Substitutions in a minibinder designed against a DUF1488 protein

The target was a DUF1488 domain-containing protein from Burkholderiaceae.

Target sequence: MANPFGWLFVRDGNDVLFNMAYGNKAVQVRVTHEALCDALGSSGSMSGDEDAIINNRDQIFKIALAKANAGEGPPIVIRRADLAA

Starting binder sequence: MILNKDDIEELIEDIVEMAAEQFGLSEEIESKILDEVTEAFKKRSGEISPEEFYSEMFDLLMRLLKENGFDNVDEKFVRAIIERVISDFIKENQ

The two are predicted to dock like this:
């Protein structure tokens, strides 16, 4: 089934990659397995991981943008600790 | 399955459009890459399988992205774009 927001998700080991707009270019974001399952409630399947990212996209984009603005080079990594309050 | 000339043109257009969206290509670079890929496959004689198209399209798109300043593109995304477009095309034509 196609991603309803035009997202392209790529599996890398147990992690998920996607591209985020940053200025006039795209930057790669990596969401770790632990972030997906432990913080975002993913089942661990690809569809579960995709849903977890889409359902939490505002938080994920906020964190990824903050890291990019702080000078982190791609891939911007979102770990469980980044999502813990 | 065998891809004819019209199939190849459709696949190329869809792949380059998705690449432009995913990598942030300007309209000028998108058009340039589309023209170069189209010309490359016009020079190819005969019909091709989806597997041959995938391999040839991947090599060509990686080279053209690099030549146009996108030398940091992750090949996993290029593969995913081509695979998705081919897969959708095959589903639509079964």
């Amino acid at each position: 089934m196609a991603n309803p927001f035009g997202w392209l998700f790529v599996r890398d080991g147990n992690d998920v990659l996607f591209n985020m707009a940053y200025g006039n270019k795209a930057v790669q974001v990596r969401v770790t397995h632990e972030a997906l399952c432990d913080a975002l409630g993913s089942s661990g399947s690809m569809s579960g991981d995709e849903d977890a990212i889409i359902n939490n996209r505002d938080q994920i984009f906020k964190i990824a943008l903050a890291k990019a603005n702080a000078g982190e080079g791609p891939p911007i990594v979102i770990r469980r600790a980044d999502l813990a309050a | 399955m065998i891809l004819n000339k019209d199939d190849i043109e459709e696949l190329i257009e869809d792949i380059v459009e998705m690449a432009a969206e995913q990598f942030g290509l300007s309209e000028e670079i998108e058009s340039k890459i589309l023209d170069e890929v189209t010309e490359a496959f016009k020079k190819r004689s005969g019909e091709i399988s989806p597997e041959e198209f995938y391999s040839e399209m991947f090599d060509l798109l990686m080279r053209l992205l690099k030549e146009n300043g996108f030398d940091n593109v992750d090949e996993k995304f290029v593969r995913a774009i081509i695979e998705r477009v081919i897969s959708d095309f095959i589903k639509e034509n079964q």

All structures and binding effects described here were predicted by computation, and none should be taken as an experimental result.

The first mutant was Phe23Tyr/Ala80Phe. In the starting binder, Phe23 in helix 1 grazed target Asn19 and Ala26, and Ala80 in helix 4 lay against target Leu8. The pair was strongly disfavored by the calculation, which found no reliable binding arrangement. A phenyl ring may have been too large for the space beside Leu8, although the added hydroxyl at position 23 could also have interfered.

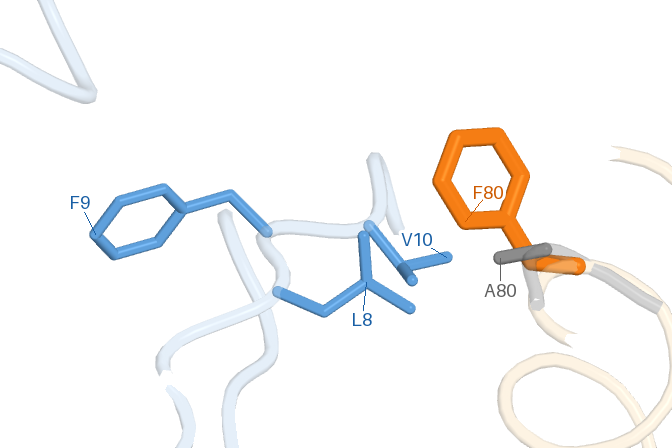
Ala80Phe near target Leu8, Phe9 and Val10, with the old side chain gray, the new one orange and target residues blue. Here and below, any dashes link polar atoms that lie close in one sampled model; the discussion ignores those that don't recur across predictions.

Phe77Tyr/Ala80Gly/Arg84His altered helix 4. Phe77 rested on target Leu8, Val10, Leu17, Phe18, Asn19 and Gln28, Ala80 touched Leu8, and Arg84 hydrogen-bonded to the target's Trp7 backbone. The mutant scored far below the parent and could not be placed with confidence. A hydroxyl in a largely nonpolar patch, a helix-weakening glycine and a shorter side chain at position 84 were all plausible causes.

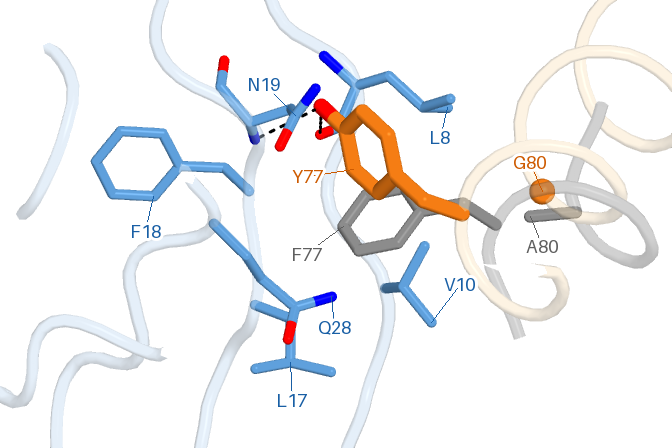
Phe77Tyr and Ala80Gly with target Leu8, Val10, Leu17, Phe18, Asn19 and Gln28.

In Gln22Val/Gly24Val/Glu92Gln, the original Gln22 in helix 1 contacted target Leu8, the loop residue Gly24 brushed target Asn24, and Glu92 in helix 4 had no lasting contact. The calculation strongly favored this mutant, and it became the parent. Val22 kept Leu8 and added both side-chain contact and a backbone hydrogen bond to target Asn19, while Val24 lay across target Ala21, Asn24, Lys25 and Ala26. Gln92 remained unengaged. Elsewhere, binder Lys76 reached target Asp12, and binder Phe77 lost Leu8. The compact, nonpolar valines probably covered more of the target's strands, but their separate contributions were unresolved.

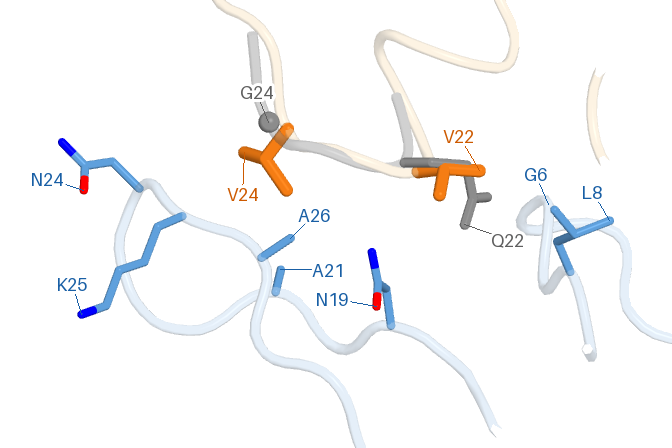
Gln22Val and Gly24Val with target Leu8, Asn19, Ala21, Asn24, Lys25 and Ala26.

Glu21Tyr/Asp74Ile/Ala80Tyr replaced a helix 1 glutamate with no steady partner, a loop aspartate hydrogen-bonded to target Gln28, and the alanine beside target Leu8. It scored far below the parent. The binder shifted, with both tyrosines against target Trp7, Tyr21 also forming a backbone-to-backbone hydrogen bond there, and Tyr80 still touching Leu8. Ile74 made no contact, and the binder's valines at 22 and 24 lost target Asn19, Lys25 and Ala26. The new aromatic contacts apparently did not compensate for this displacement and the missing Gln28 bond.

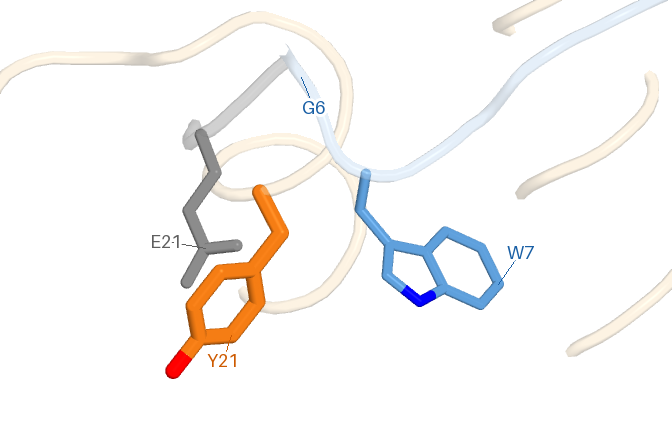
Glu21Tyr beside target Gly6 and Trp7.

Phe23Arg/Phe77Val/Arg84Gln changed the ring covering target Val10, Leu17, Phe18, Asn19 and Gln28, together with Phe23 and Arg84, which only skimmed the target, the latter now at Leu8. The calculation disfavored it by a wide margin and gave no dependable complex. Valine was probably too small to span the Phe77 patch, and a charge at position 23 may have disturbed the binder's own packing.

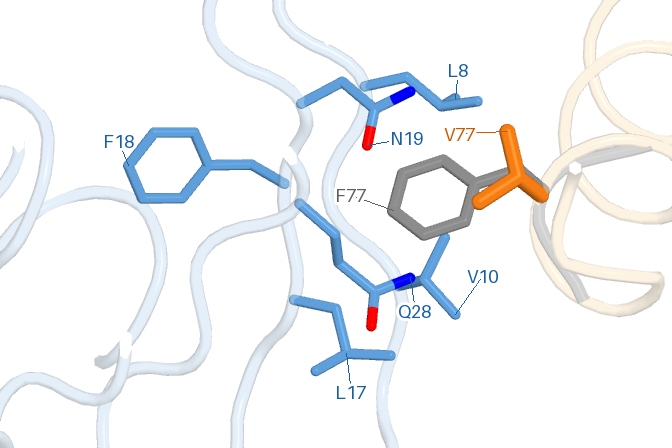
Phe77Val, laid onto the parent's pose, with target Leu8, Val10, Leu17, Phe18, Asn19 and Gln28.

Val24Leu/Asp74Pro/Phe77Pro exchanged the valine covering target Ala21 and Asn24 to Ala26, the aspartate bonded to target Gln28, and the same broadly engaged phenylalanine. This mutant fell far below the parent, without a well-defined binding mode. Proline offered neither a carboxylate nor an aromatic face and could have distorted helix 4, so little could be inferred about Leu24.

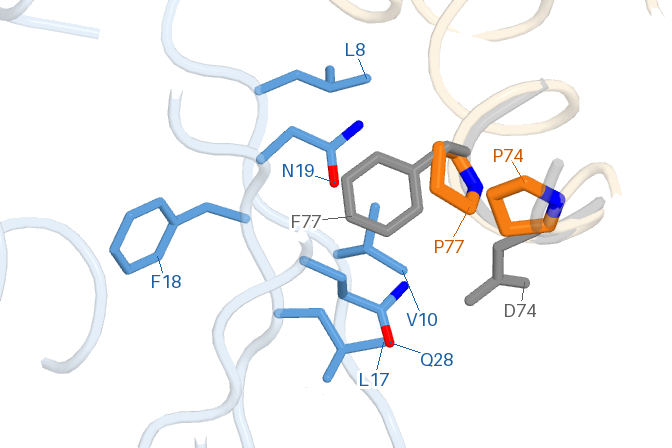
Phe77Pro and Asp74Pro, laid onto the parent's pose, with target Leu8, Val10, Leu17, Phe18, Asn19 and Gln28.

Asp74Asn/Ala80Thr/Arg84Phe again involved the partner of target Gln28, along with the alanine against target Leu8 and the arginine that grazed it. The combination was heavily disfavored, and its position on the target was uncertain. Asparagine can still form hydrogen bonds, so branching at position 80 or a rigid ring at 84 may have mattered as much as the lost charge.

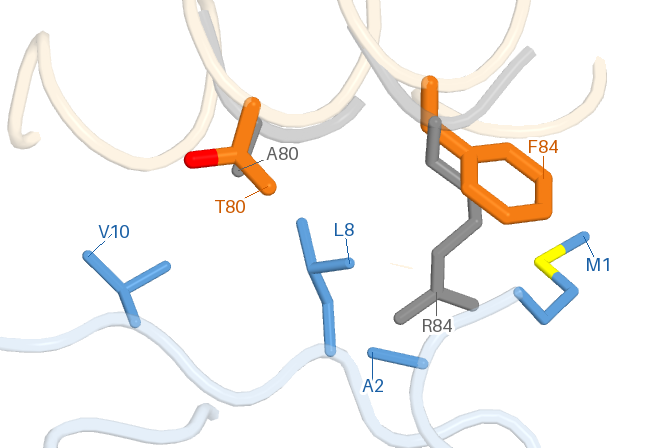
Ala80Thr and Arg84Phe with target Met1, Ala2, Leu8 and Val10.

Asn4Thr/Asp14Tyr/Ser87Asp changed residues in the binder's amino-terminal loop, helix 1 and helix 4, none in steady contact with the target. It scored about level with the parent, which was retained. The replacements were equally unengaged, which likely explained the tolerance.

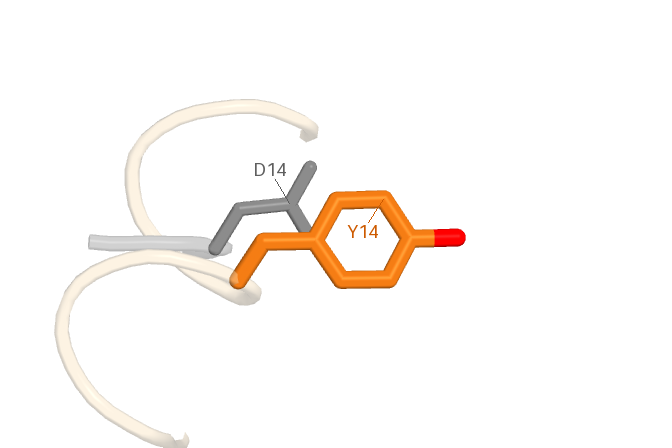
Asp14Tyr, with no target residue close enough to be drawn.

Asp14Tyr/Glu17Ser removed two acidic side chains from helix 1, neither with a persistent target partner. The calculation showed no real preference, and the parent was kept. Neither new residue reached the target, suggesting that these charges mattered little in this pose.

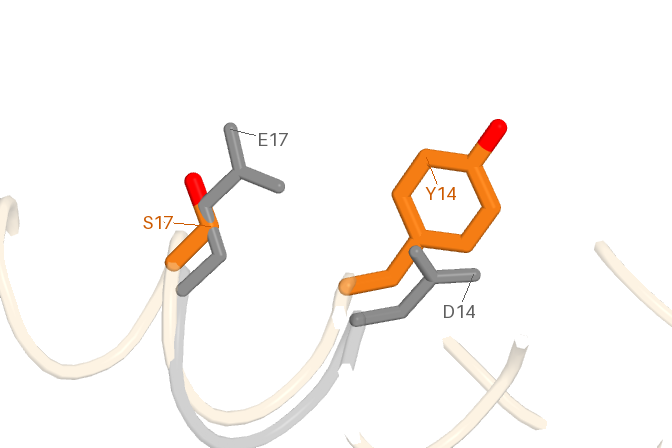
Glu17Ser and Asp14Tyr, with no target residue near enough to be shown.

In Asp6Glu/Val22Ala/Arg84Lys, Asp6 in helix 1 had been free of the target, Val22 had lain against target Leu8 and Asn19, and Arg84 had touched Leu8 lightly. The mutant scored far below the parent. Ala22 preserved the backbone hydrogen bond to Asn19 but lost the side-chain contacts, whereas Glu6 and Lys84 behaved like their predecessors. Removal of the valine's methyl groups was therefore the likeliest cause, though it was not tested alone.

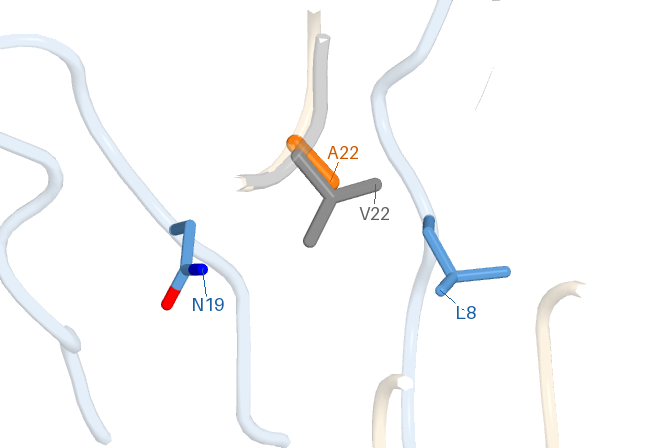
Val22Ala with target Leu8 and Asn19.

Glu17Ser/Met18Leu altered neighboring helix 1 residues that had no stable hold on the target. It was neither favored nor disfavored and was not carried forward. Both positions stayed out of contact, and although binder Arg84 settled against target Leu8, this made no evident difference.

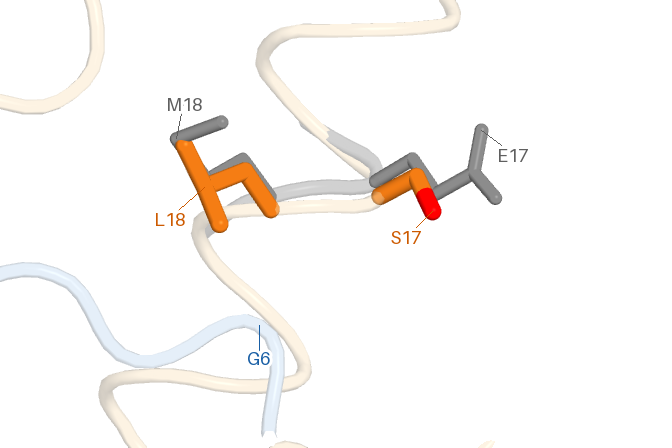
Met18Leu and Glu17Ser near target Gly6.

Met18Leu/Lys76Arg combined the same methionine substitution with one at the helix 4 lysine touching target Val10 and Asp12. The mutant scored above the parent and replaced it. Arg76 kept Val10 and formed a salt bridge with Asp12, while Leu18 made no contact. Because the preceding Leu18 mutant had been neutral, the gain probably came from arginine, whose flat guanidinium group pairs well with a carboxylate.

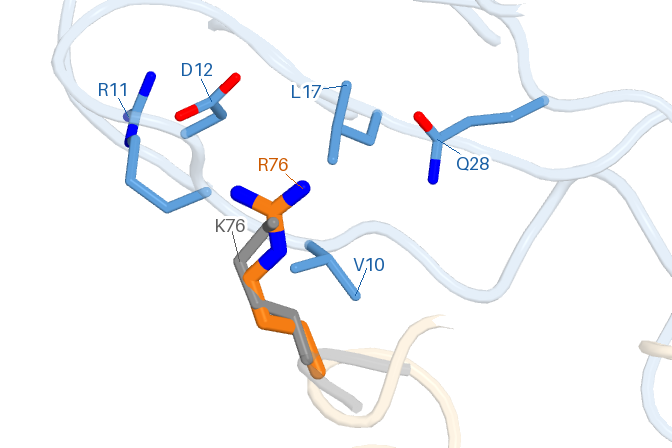
Lys76Arg with target Val10, Arg11, Asp12, Leu17 and Gln28.

Glu21Gln/Phe77Glu replaced a glutamate that now brushed target Met1 and the ring over the patch around target Val10, Leu17 and Phe18. The calculation strongly disfavored it and did not settle on a credible complex. The change at position 21 was conservative, so the more likely problem was a carboxylate on a surface suited to a large nonpolar group.

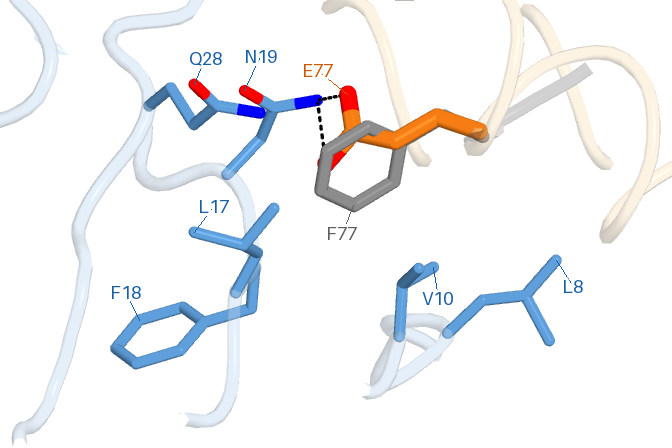
Phe77Glu with target Leu8, Val10, Leu17, Phe18, Asn19 and Gln28.

Glu21Trp/Arg76Asn changed that lightly engaged glutamate and the arginine that contacted target Val10 and paired with Asp12. The result lay far below the parent. Trp21 rested on target Met1, Ala2 and Asn3, and binder Asp14, Leu18 and Arg84 gained contacts with target Phe5. Asn76, however, lost the salt bridge and scarcely reached Val10. That loss may have outweighed the gains along the target's amino terminus.

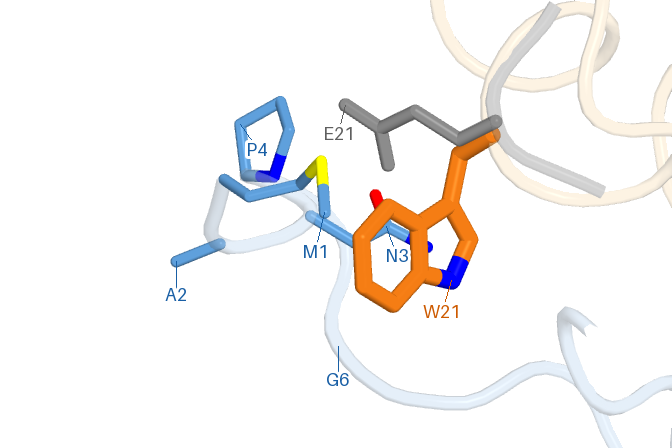
Glu21Trp with target Met1, Ala2, Asn3, Pro4 and Gly6.

Glu17Ser/Arg84Lys/Asp88Trp came next. In the current parent, Glu17 touched target Met1 and hydrogen-bonded to its backbone, Arg84 lay against target Leu8, and Asp88 in helix 4 had no partner. The mutant was favored by the calculation and became the parent. Ser17 gave up Met1, but Trp88 covered target Pro4 and Phe5. Lys84 touched target Phe5 and Leu8 and hydrogen-bonded to the backbone of Phe5 and Trp7. Binder Asp14 and Leu18 also met Phe5, and binder Glu21 bonded to target Asn3. An indole suits proline and phenyl rings and may have helped secure this target loop, although no mutant isolated its effect.

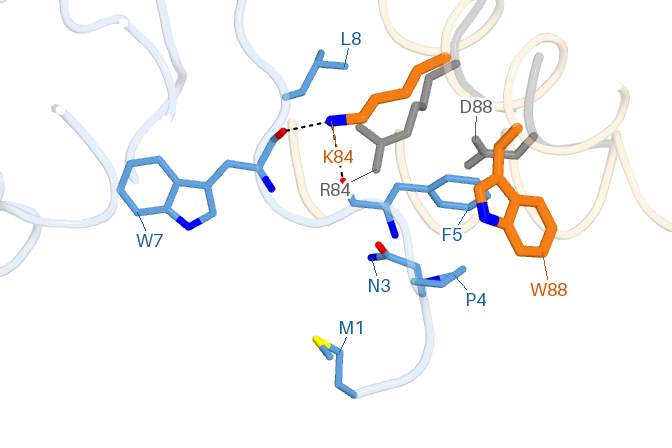
Arg84Lys and Asp88Trp with target Met1, Asn3, Pro4, Phe5, Trp7 and Leu8.

Phe77Leu/Ile81Leu kept both helix 4 positions nonpolar. Phe77 again touched target Leu8 as well as Val10, Leu17, Phe18, Asn19 and Gln28, and Ile81 touched Leu8. The mutant scored below the parent. Leu81 preserved its contact, but Leu77 retained only Leu8 and Val10, suggesting that hydrophobicity without the breadth of the ring was insufficient.

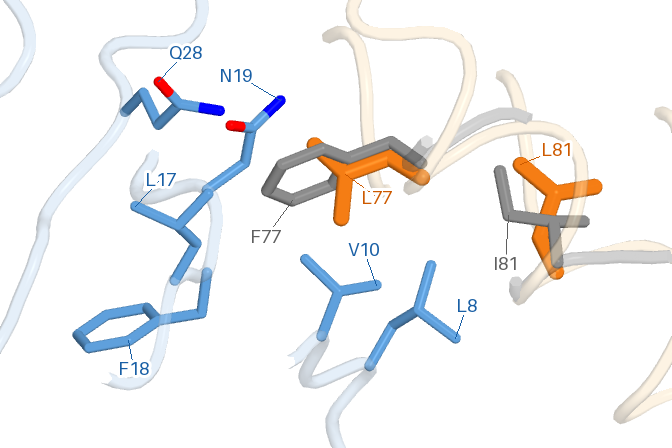
Phe77Leu and Ile81Leu with target Leu8, Val10, Leu17, Phe18, Asn19 and Gln28.

Val22Phe/Arg76Lys/Ala80Ser replaced the valine against target Leu8 and Asn19, the arginine paired with target Asp12, and the alanine beside Leu8. It was strongly disfavored, and no trustworthy bound structure emerged. Earlier parents had accommodated Lys76, so crowding by Phe22 or a polar Ser80 next to Leu8 seemed more likely to explain so large a drop.

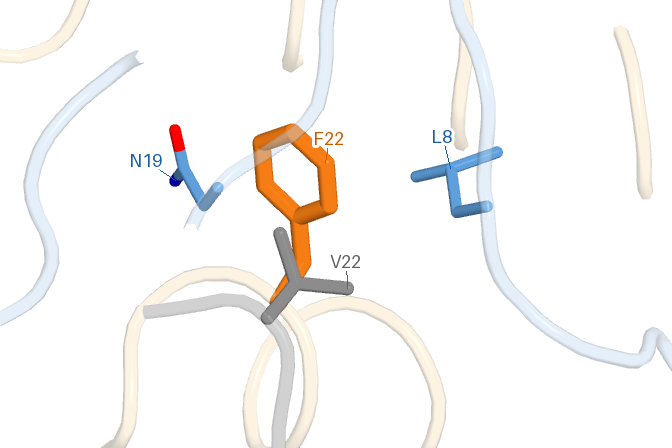
Val22Phe with target Leu8 and Asn19.

In Asp14Pro/Phe23Leu/Val85Arg, Asp14 in helix 1 and Val85 in helix 4 had both touched target Phe5, and Phe23 had grazed target Asn19 and Ala26. The calculation placed this mutant below the parent. Leu23 and Arg85 kept comparable contacts, but Pro14 lost Phe5. Binder Glu21, Lys84 and Trp88 also lost their links to target Asn3, Trp7 and Pro4, respectively. A proline in helix 1 or a charge beside Phe5 may have loosened the hold on this loop.

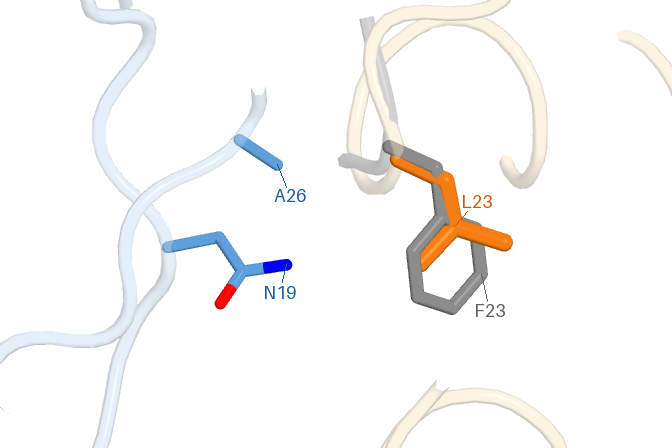
Phe23Leu with target Asn19 and Ala26.

The best design was thus the parent carrying Glu17Ser/Met18Leu/Gln22Val/Gly24Val/Lys76Arg/Arg84Lys/Asp88Trp/Glu92Gln. It scored far above the starting binder, and its interface was predicted with confidence.

Final binder sequence: MILNKDDIEELIEDIVSLAAEVFVLSEEIESKILDEVTEAFKKRSGEISPEEFYSEMFDLLMRLLKENGFDNVDERFVRAIIEKVISWFIKQNQ

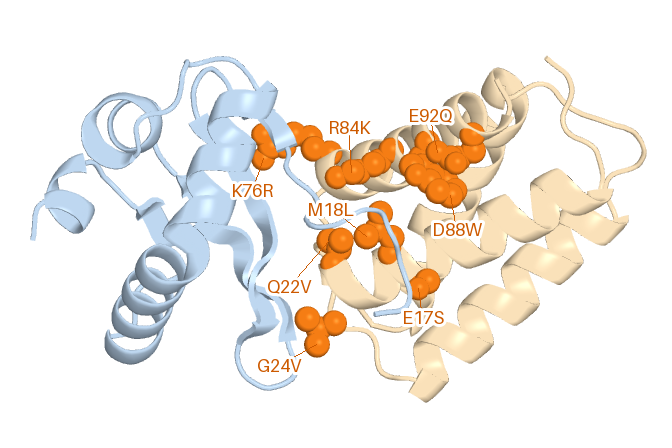
The final complex, with the target pale blue, the binder pale orange and side chains that differ from the start as orange spheres.

For this target, the predictions favored a phenylalanine at binder position 77, spanning the patch around target Val10, Leu17 and Phe18. At its edges they favored Arg76 paired with target Asp12, and Asp74 bonded to target Gln28. Target Leu8 was best served by compact nonpolar side chains, namely binder Val22, Ala80 and Ile81, with Val22 also engaging target Asn19 and binder Val24 covering target Ala21 to Ala26. The target's amino-terminal loop suited a large aromatic residue at binder position 88 and a long hydrogen-bond donor at 84, supported by binder Asp14, Leu18 and Val85 around target Phe5 and by binder Glu21 at target Asn3.

The predictions argued against replacing binder Phe77, Ala80 or Asp74, making position 22 much smaller or larger than valine, placing a short neutral residue at 76, or introducing proline into the binding helices. Added aromatic contacts were not favored when existing ones on the target's strands were sacrificed. Because every mutant combined several substitutions, these position-specific preferences remained inferences.